# Substitutions in a nanobody against a BldC family regulator

The target was a BldC family transcriptional regulator from Actinomycetota.

Target sequence: MTNPEPHTPIVTNDPRPADPDDDKLLTPGEVATMFRVSPKTVTRWHQTGKISAIRTPGGHRRFRAKEIKQLLGDA

Starting nanobody, numbered sequentially along its chain: QVQLVESGGGVVQPGRSLRLSCAASGFTGLISYMGWYRQAPGKQRELVARISIVMGRTNYADSVKGRFTISRDNSKNTMYLQMNSLKPEDTAVYYCAATVLDEDLTRSSYWGQGTQVTVSS

Folding the sequences together gives this model.
């Protein structure tokens, strides 16, 4: 048995409280700021199936904050 | 390359305090979270405290709750562990650890070399 990985979930019995921001939709620019990448990179993640998005009536991508938080290890 | 440098370890008497620091450099992505782990002789490395860098959430091992506090500098690349009310059972090598996400969302884990904390009379 080697050392646990730093991203291994912490063993805790405390349930995570509901976060009202989980339902928010983020623009590609907002996601890009969180990950410190370009919005083009975020779009590529969607195009290559790494994240999901919905589209506005104008065709713009939006990303669910809940999924983005899970990618950051903050589920 | 990513480099994690710990400092602040030493020998202290029970009941005293120490503050550990971890400076991260050389990463080419986003540090998603950082943490402190410890390993006592003959035991496996265990999580002590973790902080999510973007959201700021903290988690602690039960054995240190109320005594240890993890925090980070506003510059985002230095993490601290304030260790109060130290006990002999806290004696261990303390390791800084970080998880980095690259532009392809690939996770990589990094460890420092460790700093010794010894709590004895």
């Amino acid at each position: 048995m080697t050392n646990p990985e730093p991203h291994t979930p912490i063993v805790t019995n405390d349930p995570r409280p509901a976060d009202p921001d989980d339902d928010k939709l983020l623009t590609p620019g907002e996601v890009a700021t969180m990950f410190r990448v370009s919005p083009k990179t975020v779009t590529r993640w969607h195009q290559t199936g790494k994240i999901s998005a919905i589209r506005t009536p104008g065709g713009h991508r939006r990303f669910r904050a809940k999924e983005i938080k899970q990618l950051l290890g903050d589920a | 390359q990513v480099q994690l440098v710990e400092s602040g370890g030493g020998v202290v008497q029970p009941g005293r305090s120490l503050r550990l620091s971890c400076a991260a450099s050389g990463f080419t992505g986003l540090i998603s979270y950082m943490g402190w782990y410890r390993q006592a002789p003959g035991k496996q490395r265990e999580l002590v405290a973790r902080i999510s860098i973007v959201m700021g959430r903290t988690n602690y091992a039960d054995s240190v709750k109320g005594r240890f506090t993890i925090s980070r500098d506003n510059s985002k690349n230095t993490m601290y562990l304030q260790m109060n009310s130290l006990k002999p059972e806290d004696t261990a090598v303390y390791y800084c650890a970080a998880t980095v996400l690259d532009e392809d969302l690939t996770r990589s884990s990094y460890w420092g070399q460790g700093t010794q904390v010894t709590v004895s009379s």

All structures and binding effects described here were computed and would need confirming by experiment.

## Arginine 57 to leucine and asparagine 59 to leucine

Changing arginine 57 to leucine and asparagine 59 to leucine in the binder's CDR2 had a neutral influence on predicted binding. Arg57 had rested against the like-charged target Arg16, whereas Leu57 found no lasting partner. Leu59 only grazed target Ile10, against which Asn59 had packed. Relief of repulsion may have offset the lost packing. The starting design remained the reference, the best design so far.

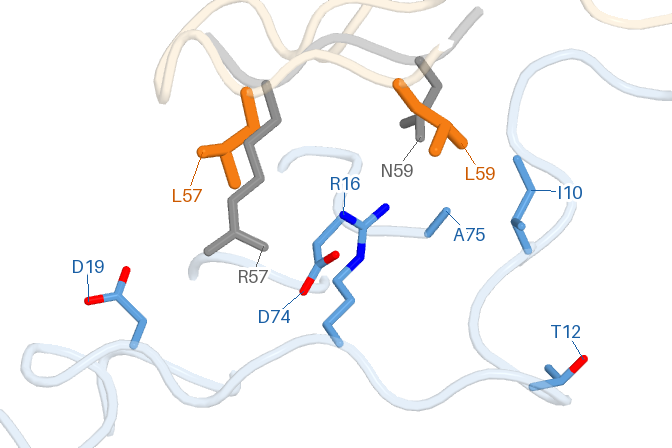
Arginine 57 to leucine and asparagine 59 to leucine, with old side chains gray, new ones orange, and target residues, including Ile10 and Arg16, blue. Only one of the repeated predictions is pictured each time, with dashes for its possible hydrogen bonds; the text counts only contacts that most of the models share.

## Serine 32 to threonine and threonine 99 to glutamate

With serine 32 changed to threonine and threonine 99 to glutamate, the binder's predicted grip tightened. In CDR1, Thr32 packed against target Leu72, which serine had only brushed, plausibly through its extra methyl group. In CDR3, Glu99 gave up threonine's packing on target His7 and the hydrogen bond to its backbone, and some packing elsewhere disappeared too. Neither substitution could be credited alone, and both entered the new reference.

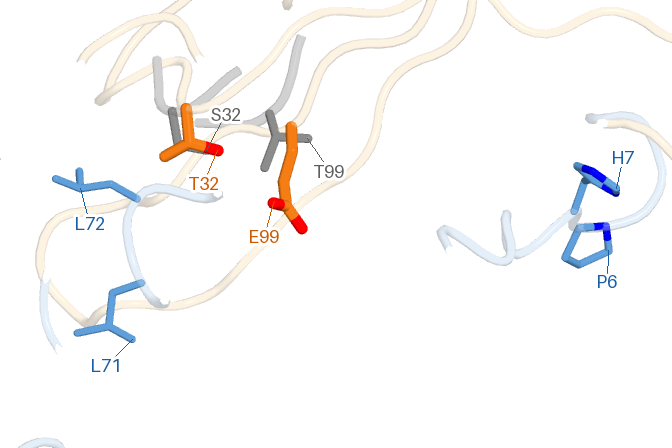
Serine 32 to threonine and threonine 99 to glutamate, with target Pro6, His7, Leu71 and Leu72.

## Arginine 50 to asparagine and arginine 107 to leucine

All told, the candidate changing arginine 50 to asparagine and arginine 107 to leucine was predicted to bind more weakly. Binder Arg50 had lightly touched target Val11 and Gly73, while Arg107 had hydrogen-bonded to the backbone of target Leu71. Losing that bond may have mattered, but the candidate could not be placed reliably on the target, leaving its contacts unknown. The reference was kept.

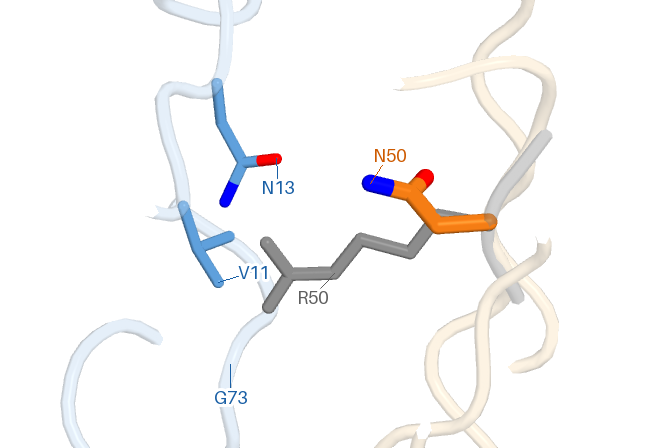
Arginine 50 to asparagine, overlaid on the earlier design's pose, with target Val11, Asn13 and Gly73.

## Serine 52 to isoleucine

For serine 52 to isoleucine, the computed effect on binding was favorable. In the reference, this CDR2 serine had only skimmed target Leu72, Gly73 and Asp74. Isoleucine settled against Gly73 and Asp74, just beyond the target's last helix. Glycine leaves its backbone accessible, and a larger nonpolar side chain probably covered that surface better. This candidate became the reference.

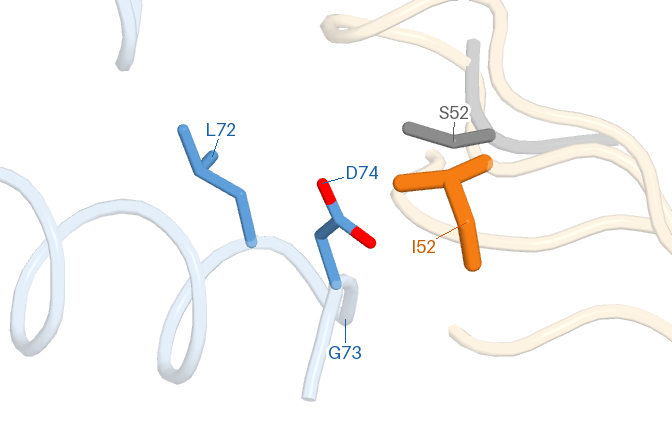
Serine 52 to isoleucine, with target Leu72, Gly73 and Asp74.

## Tyrosine 33 to valine and asparagine 59 to proline

Changing tyrosine 33 to valine and asparagine 59 to proline within the binding loops favored binding in the model. Tyr33 in CDR1 had lain against target Ile10, and the smaller valine reached both Ile10 and Gly73. Pro59 grazed target Thr12, whereas Asn59 had by then lacked a stable contact.

Elsewhere, binder Arg50 gained packing against target Thr12, and binder Val54 against target Met34. Removing the bulky ring or stiffening CDR2 with proline may have improved the fit, but their contributions were not separated. Both substitutions were carried forward.

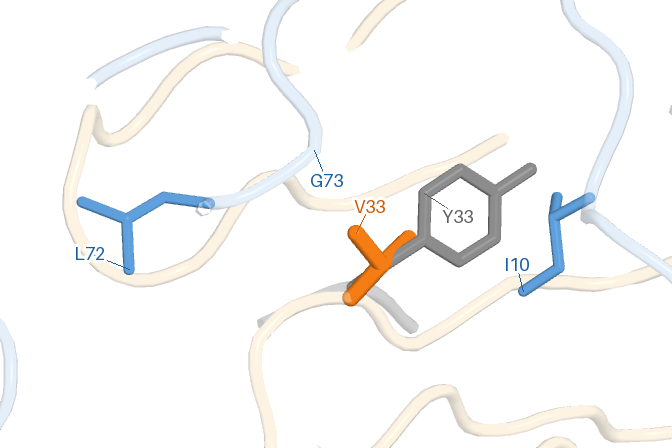
Tyrosine 33 to valine, with target Ile10, Leu72 and Gly73.

## Arginine 107 to isoleucine

The modelled grip of the arginine 107 to isoleucine candidate loosened sharply. This CDR3 position traded a hydrogen bond to the backbone of target Leu71 for packing against target His7, and binder Arg50 lost its contact with target Thr12. An isoleucine side chain cannot donate a hydrogen bond, so the result suggested that the bond was valuable, consistent with the earlier candidate containing Leu107. The reference retained arginine.

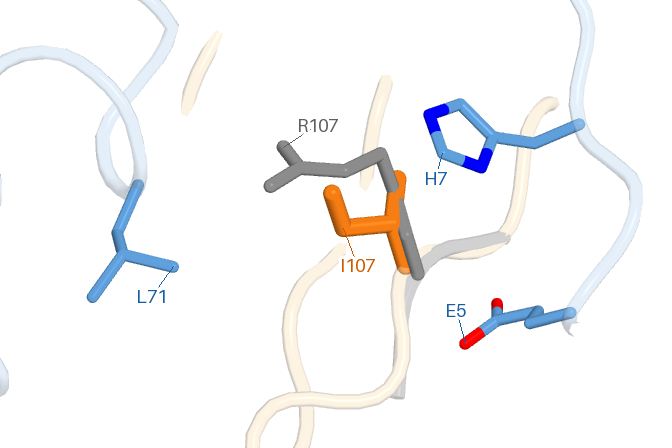
Arginine 107 to isoleucine, with target Glu5, His7 and Leu71.

## Isoleucine 52 to histidine

Overall, the isoleucine 52 to histidine candidate was expected to bind more weakly. Histidine still lay against target Asp74, but replaced isoleucine's packing on target Gly73 with a hydrogen bond to its backbone. A polar group must shed water to enter an interface, and the new bond may not have repaid that cost. Ile52 stayed in the reference.

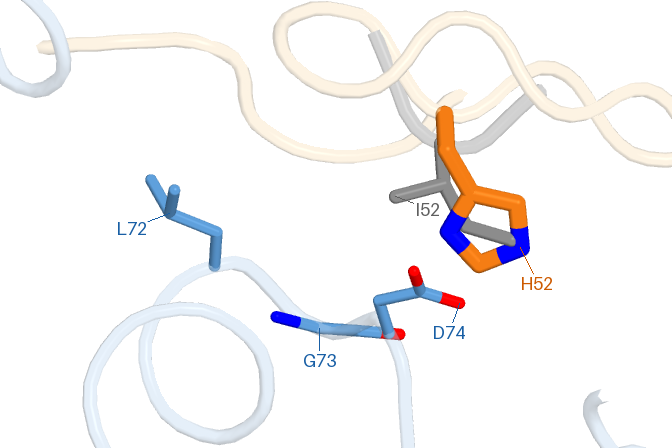
Isoleucine 52 to histidine, with target Leu72, Gly73 and Asp74.

## Isoleucine 52 to glutamine and tyrosine 110 to phenylalanine

For isoleucine 52 to glutamine with tyrosine 110 to phenylalanine, the predicted effect was unfavorable. Gln52 preserved the packing against target Gly73 and Asp74 and added a hydrogen bond to the Gly73 backbone, but binder Val54 no longer rested on target Met34. Neither side chain at binder position 110 engaged the target steadily. The result fitted a nonpolar preference at position 52, although an indirect effect of Phe110 remained possible. Neither substitution was kept.

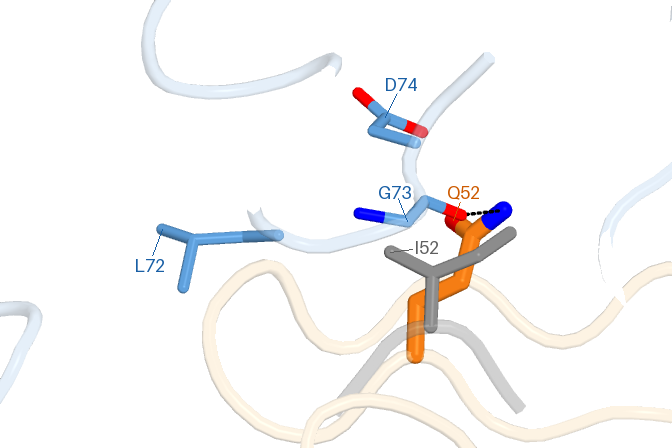
Isoleucine 52 to glutamine, with target Leu72, Gly73 and Asp74.

## Isoleucine 52 to histidine and methionine 55 to aspartate

Changing isoleucine 52 to histidine and methionine 55 to aspartate within CDR2 strongly disfavored predicted binding. Met55 had packed against target Lys69 and Asp74. Aspartate lost that packing and placed a negative charge near Asp74, while binder Val54 lost its contact with target Met34.

His52 hydrogen-bonded to target Asp14 and the Gly73 backbone, and other gains included a salt bridge from binder Arg50 to Asp14, yet these did not compensate. Because histidine alone had cost less, Asp55 probably deepened the loss. The reference was unchanged.

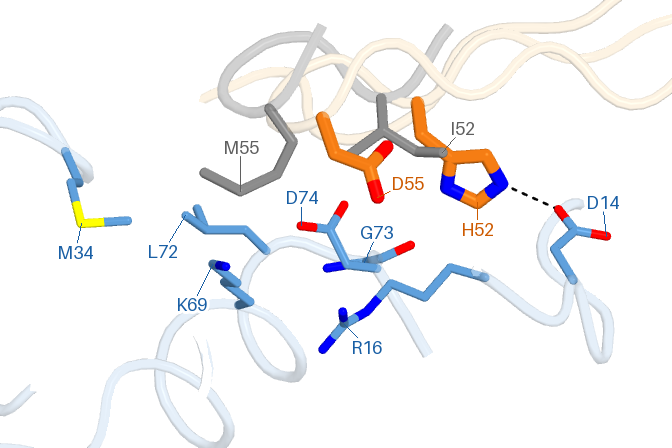
Isoleucine 52 to histidine and methionine 55 to aspartate, with target residues including Asp14, Lys69, Gly73 and Asp74.

## Valine 33 to threonine and valine 54 to threonine

With valine 33 changed to threonine and valine 54 to threonine, the computed grip loosened. Thr33 kept target Gly73 but lost Ile10, while Thr54 preserved valine's contacts with target Met34 and Leu72. Packing between binder Arg50 and target Thr12 also lapsed. Threonine resembles valine in shape but has a hydroxyl in place of a methyl group, so polarity beside these hydrophobic residues was a plausible cause, at either position or both. The reference kept its valines.

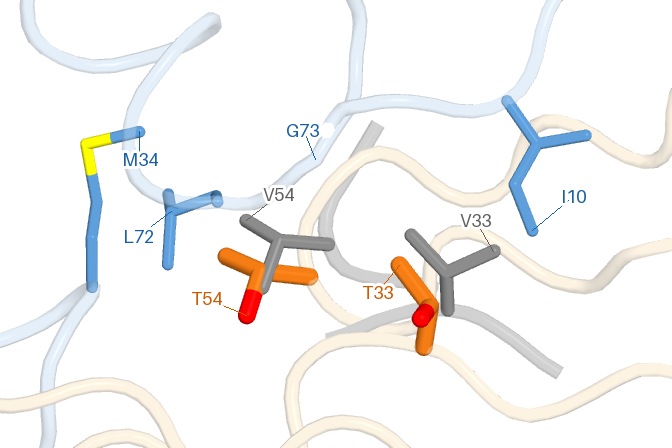
Valine 33 to threonine and valine 54 to threonine, with target Ile10, Met34, Leu72 and Gly73.

## Leucine 30 to glutamate and methionine 55 to phenylalanine

On balance, the candidate changing leucine 30 to glutamate and methionine 55 to phenylalanine was predicted to bind more weakly. Leu30 in CDR1 had rested against target Phe35 and Arg36. Glutamate formed a salt bridge with Arg36 but left Phe35. Phe55 retained methionine's partners and also reached target Met34 and Leu72. The lost hydrophobic contact with Phe35 may have outweighed these gains, or the rigid ring may have fitted poorly. Neither substitution was carried forward.

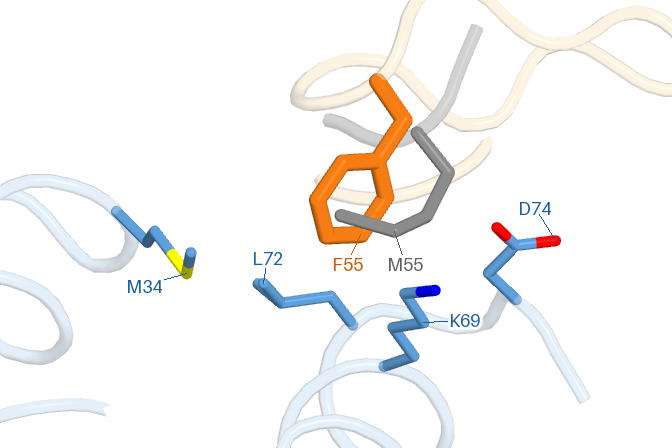
Methionine 55 to phenylalanine, with target Met34, Lys69, Leu72 and Asp74.

## Leucine 30 to lysine and arginine 57 to threonine

For leucine 30 to lysine with arginine 57 to threonine, the computed effect was highly unfavorable. Lys30 maintained contact with target Phe35 but brought a positive charge close to target Arg36. Thr57 lost arginine's packing against target Arg16 and Asp74 and its salt bridge to Asp74. Binder Arg50 also ceased to pack against target Thr12.

Both repulsion and the lost bridge could have contributed. Arg57 had lacked that bridge in the starting design, which may explain why replacing it had been tolerated there. The reference stood.

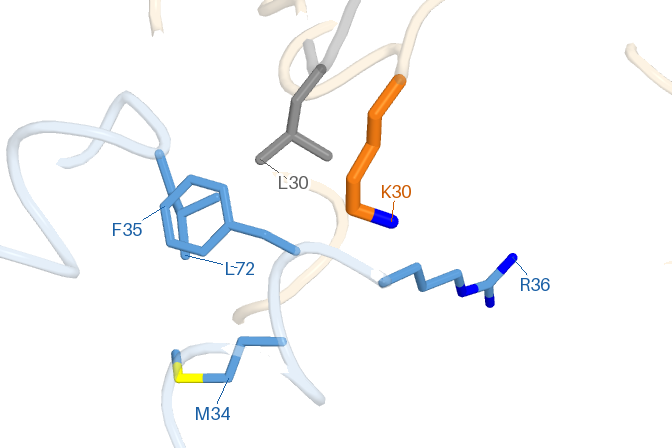
Leucine 30 to lysine, with target Met34, Phe35, Arg36 and Leu72.

## Serine 108 to tyrosine and serine 109 to glutamate

Changing serine 108 to tyrosine and serine 109 to glutamate within CDR3 had little influence on predicted binding. Ser108 had lacked a stable partner, and Ser109 had only brushed target Pro9. Their replacements made merely glancing contacts, Tyr108 with target Pro4 and Glu109 with target Asn3, Pro4, Glu5 and Thr8. These positions seemed peripheral, and the reference kept both serines.

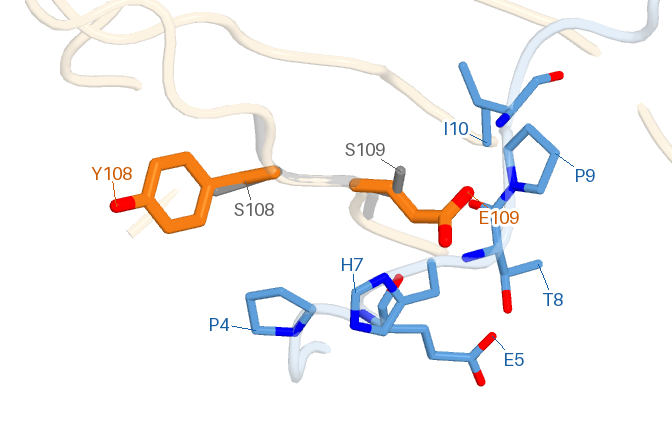
Serine 108 to tyrosine and serine 109 to glutamate, with target residues including Pro4, Glu5, Thr8 and Pro9.

## Glutamate 103 to tyrosine

The predicted grip of the glutamate 103 to tyrosine candidate neither tightened nor loosened appreciably. Both residues packed against target Val37 and made a backbone hydrogen bond to target Trp45, which may explain the tolerance. Tyr103 added a backbone hydrogen bond to target Arg44, and binder Leu101 and Trp111 gained packing against target Leu71 and Pro4, respectively. The contacts did not reveal why these additions brought no benefit. Glu103 remained in the reference.

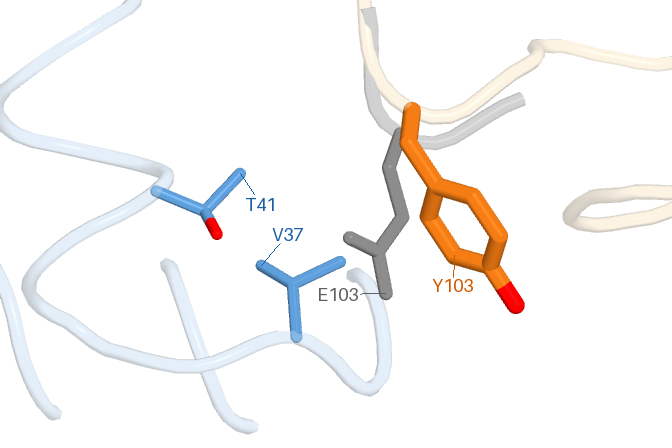
Glutamate 103 to tyrosine, with target Val37 and Thr41.

## Methionine 55 to glutamate and alanine 97 to lysine

All told, the candidate changing methionine 55 to glutamate and alanine 97 to lysine was expected to bind far more weakly. Glu55 retained packing against target Lys69 and Asp74 and formed a salt bridge with target Arg16, but sat near the target's acidic Asp19 and Asp74. In the framework, Ala97 had grazed target Ile10, whereas lysine found no steady partner.

The binder also shifted, and its Arg50 and Val54 lost their packing against target Thr12 and Met34. Repulsion at position 55 would fit the aspartate result, although Lys97 could also have disturbed the fit. Both substitutions were set aside.

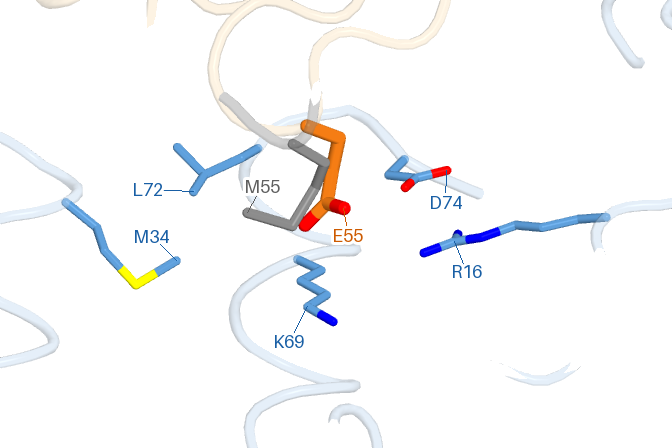
Methionine 55 to glutamate, with target residues including Arg16, Lys69 and Asp74.

## Methionine 55 to valine

For methionine 55 to valine, the computed effect was about neutral. Valine preserved the packing against target Lys69 and Asp74, suggesting that a shorter nonpolar side chain sufficed. Binder Arg50 lost its contact with target Thr12 here too, so that loss alone was unlikely to explain the earlier declines. The reference retained Met55.

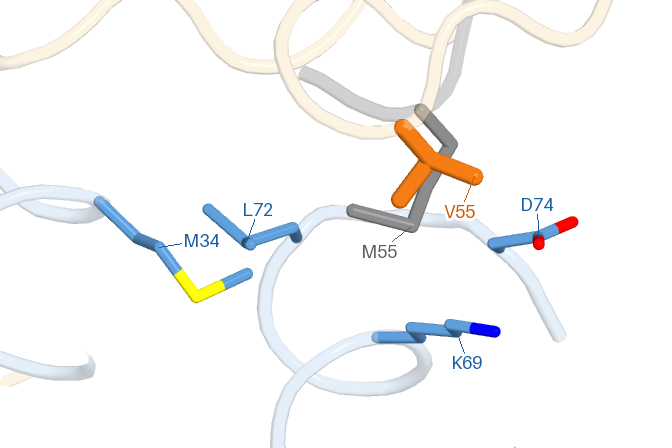
Methionine 55 to valine, with target Met34, Lys69, Leu72 and Asp74.

## The final design and the target's preferences

The best design in the series combined serine 32 to threonine, tyrosine 33 to valine, serine 52 to isoleucine, asparagine 59 to proline and threonine 99 to glutamate. It ranked far above the start in predicted binding, and its interface was modelled with moderate confidence.

Final sequence: QVQLVESGGGVVQPGRSLRLSCAASGFTGLITVMGWYRQAPGKQRELVARIIIVMGRTPYADSVKGRFTISRDNSKNTMYLQMNSLKPEDTAVYYCAAEVLDEDLTRSSYWGQGTQVTVSS

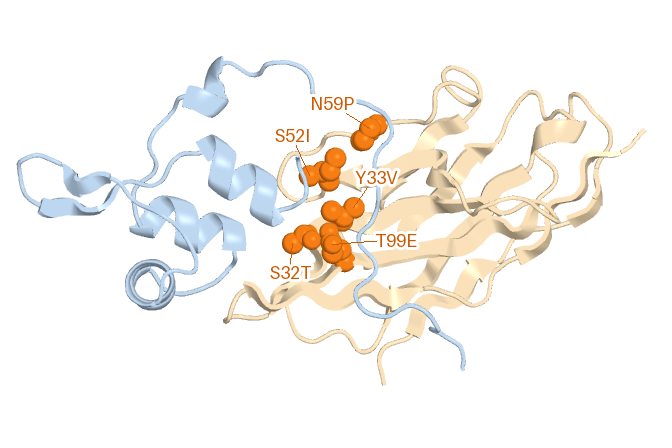
The whole final complex, with the target pale blue, the binder pale orange, and side chains that differ from the start as orange spheres.

The predictions favored a binder with a largely nonpolar face in CDR1 and CDR2. Its Leu30 met target Phe35, Thr32 met Leu72, Val33 met Ile10 and Gly73, and Val54 met Met34 and Leu72. Evidence for these positions came from paired substitutions. The case was clearer for binder Ile52 against target Gly73 and Asp74, where it outranked both serine and histidine. Methionine or valine suited position 55. In CDR3, Leu101 and Leu105 also covered target Phe35, although neither was varied.

Around this face, the predictions favored keeping binder Arg107 bonded to the backbone of target Leu71 and, less certainly, binder Arg57 paired with target Asp74. They disfavored candidates with an acidic residue at position 55, either charge at position 30, a polar residue at position 52, or threonines at both 33 and 54, even where a new hydrogen bond or salt bridge appeared.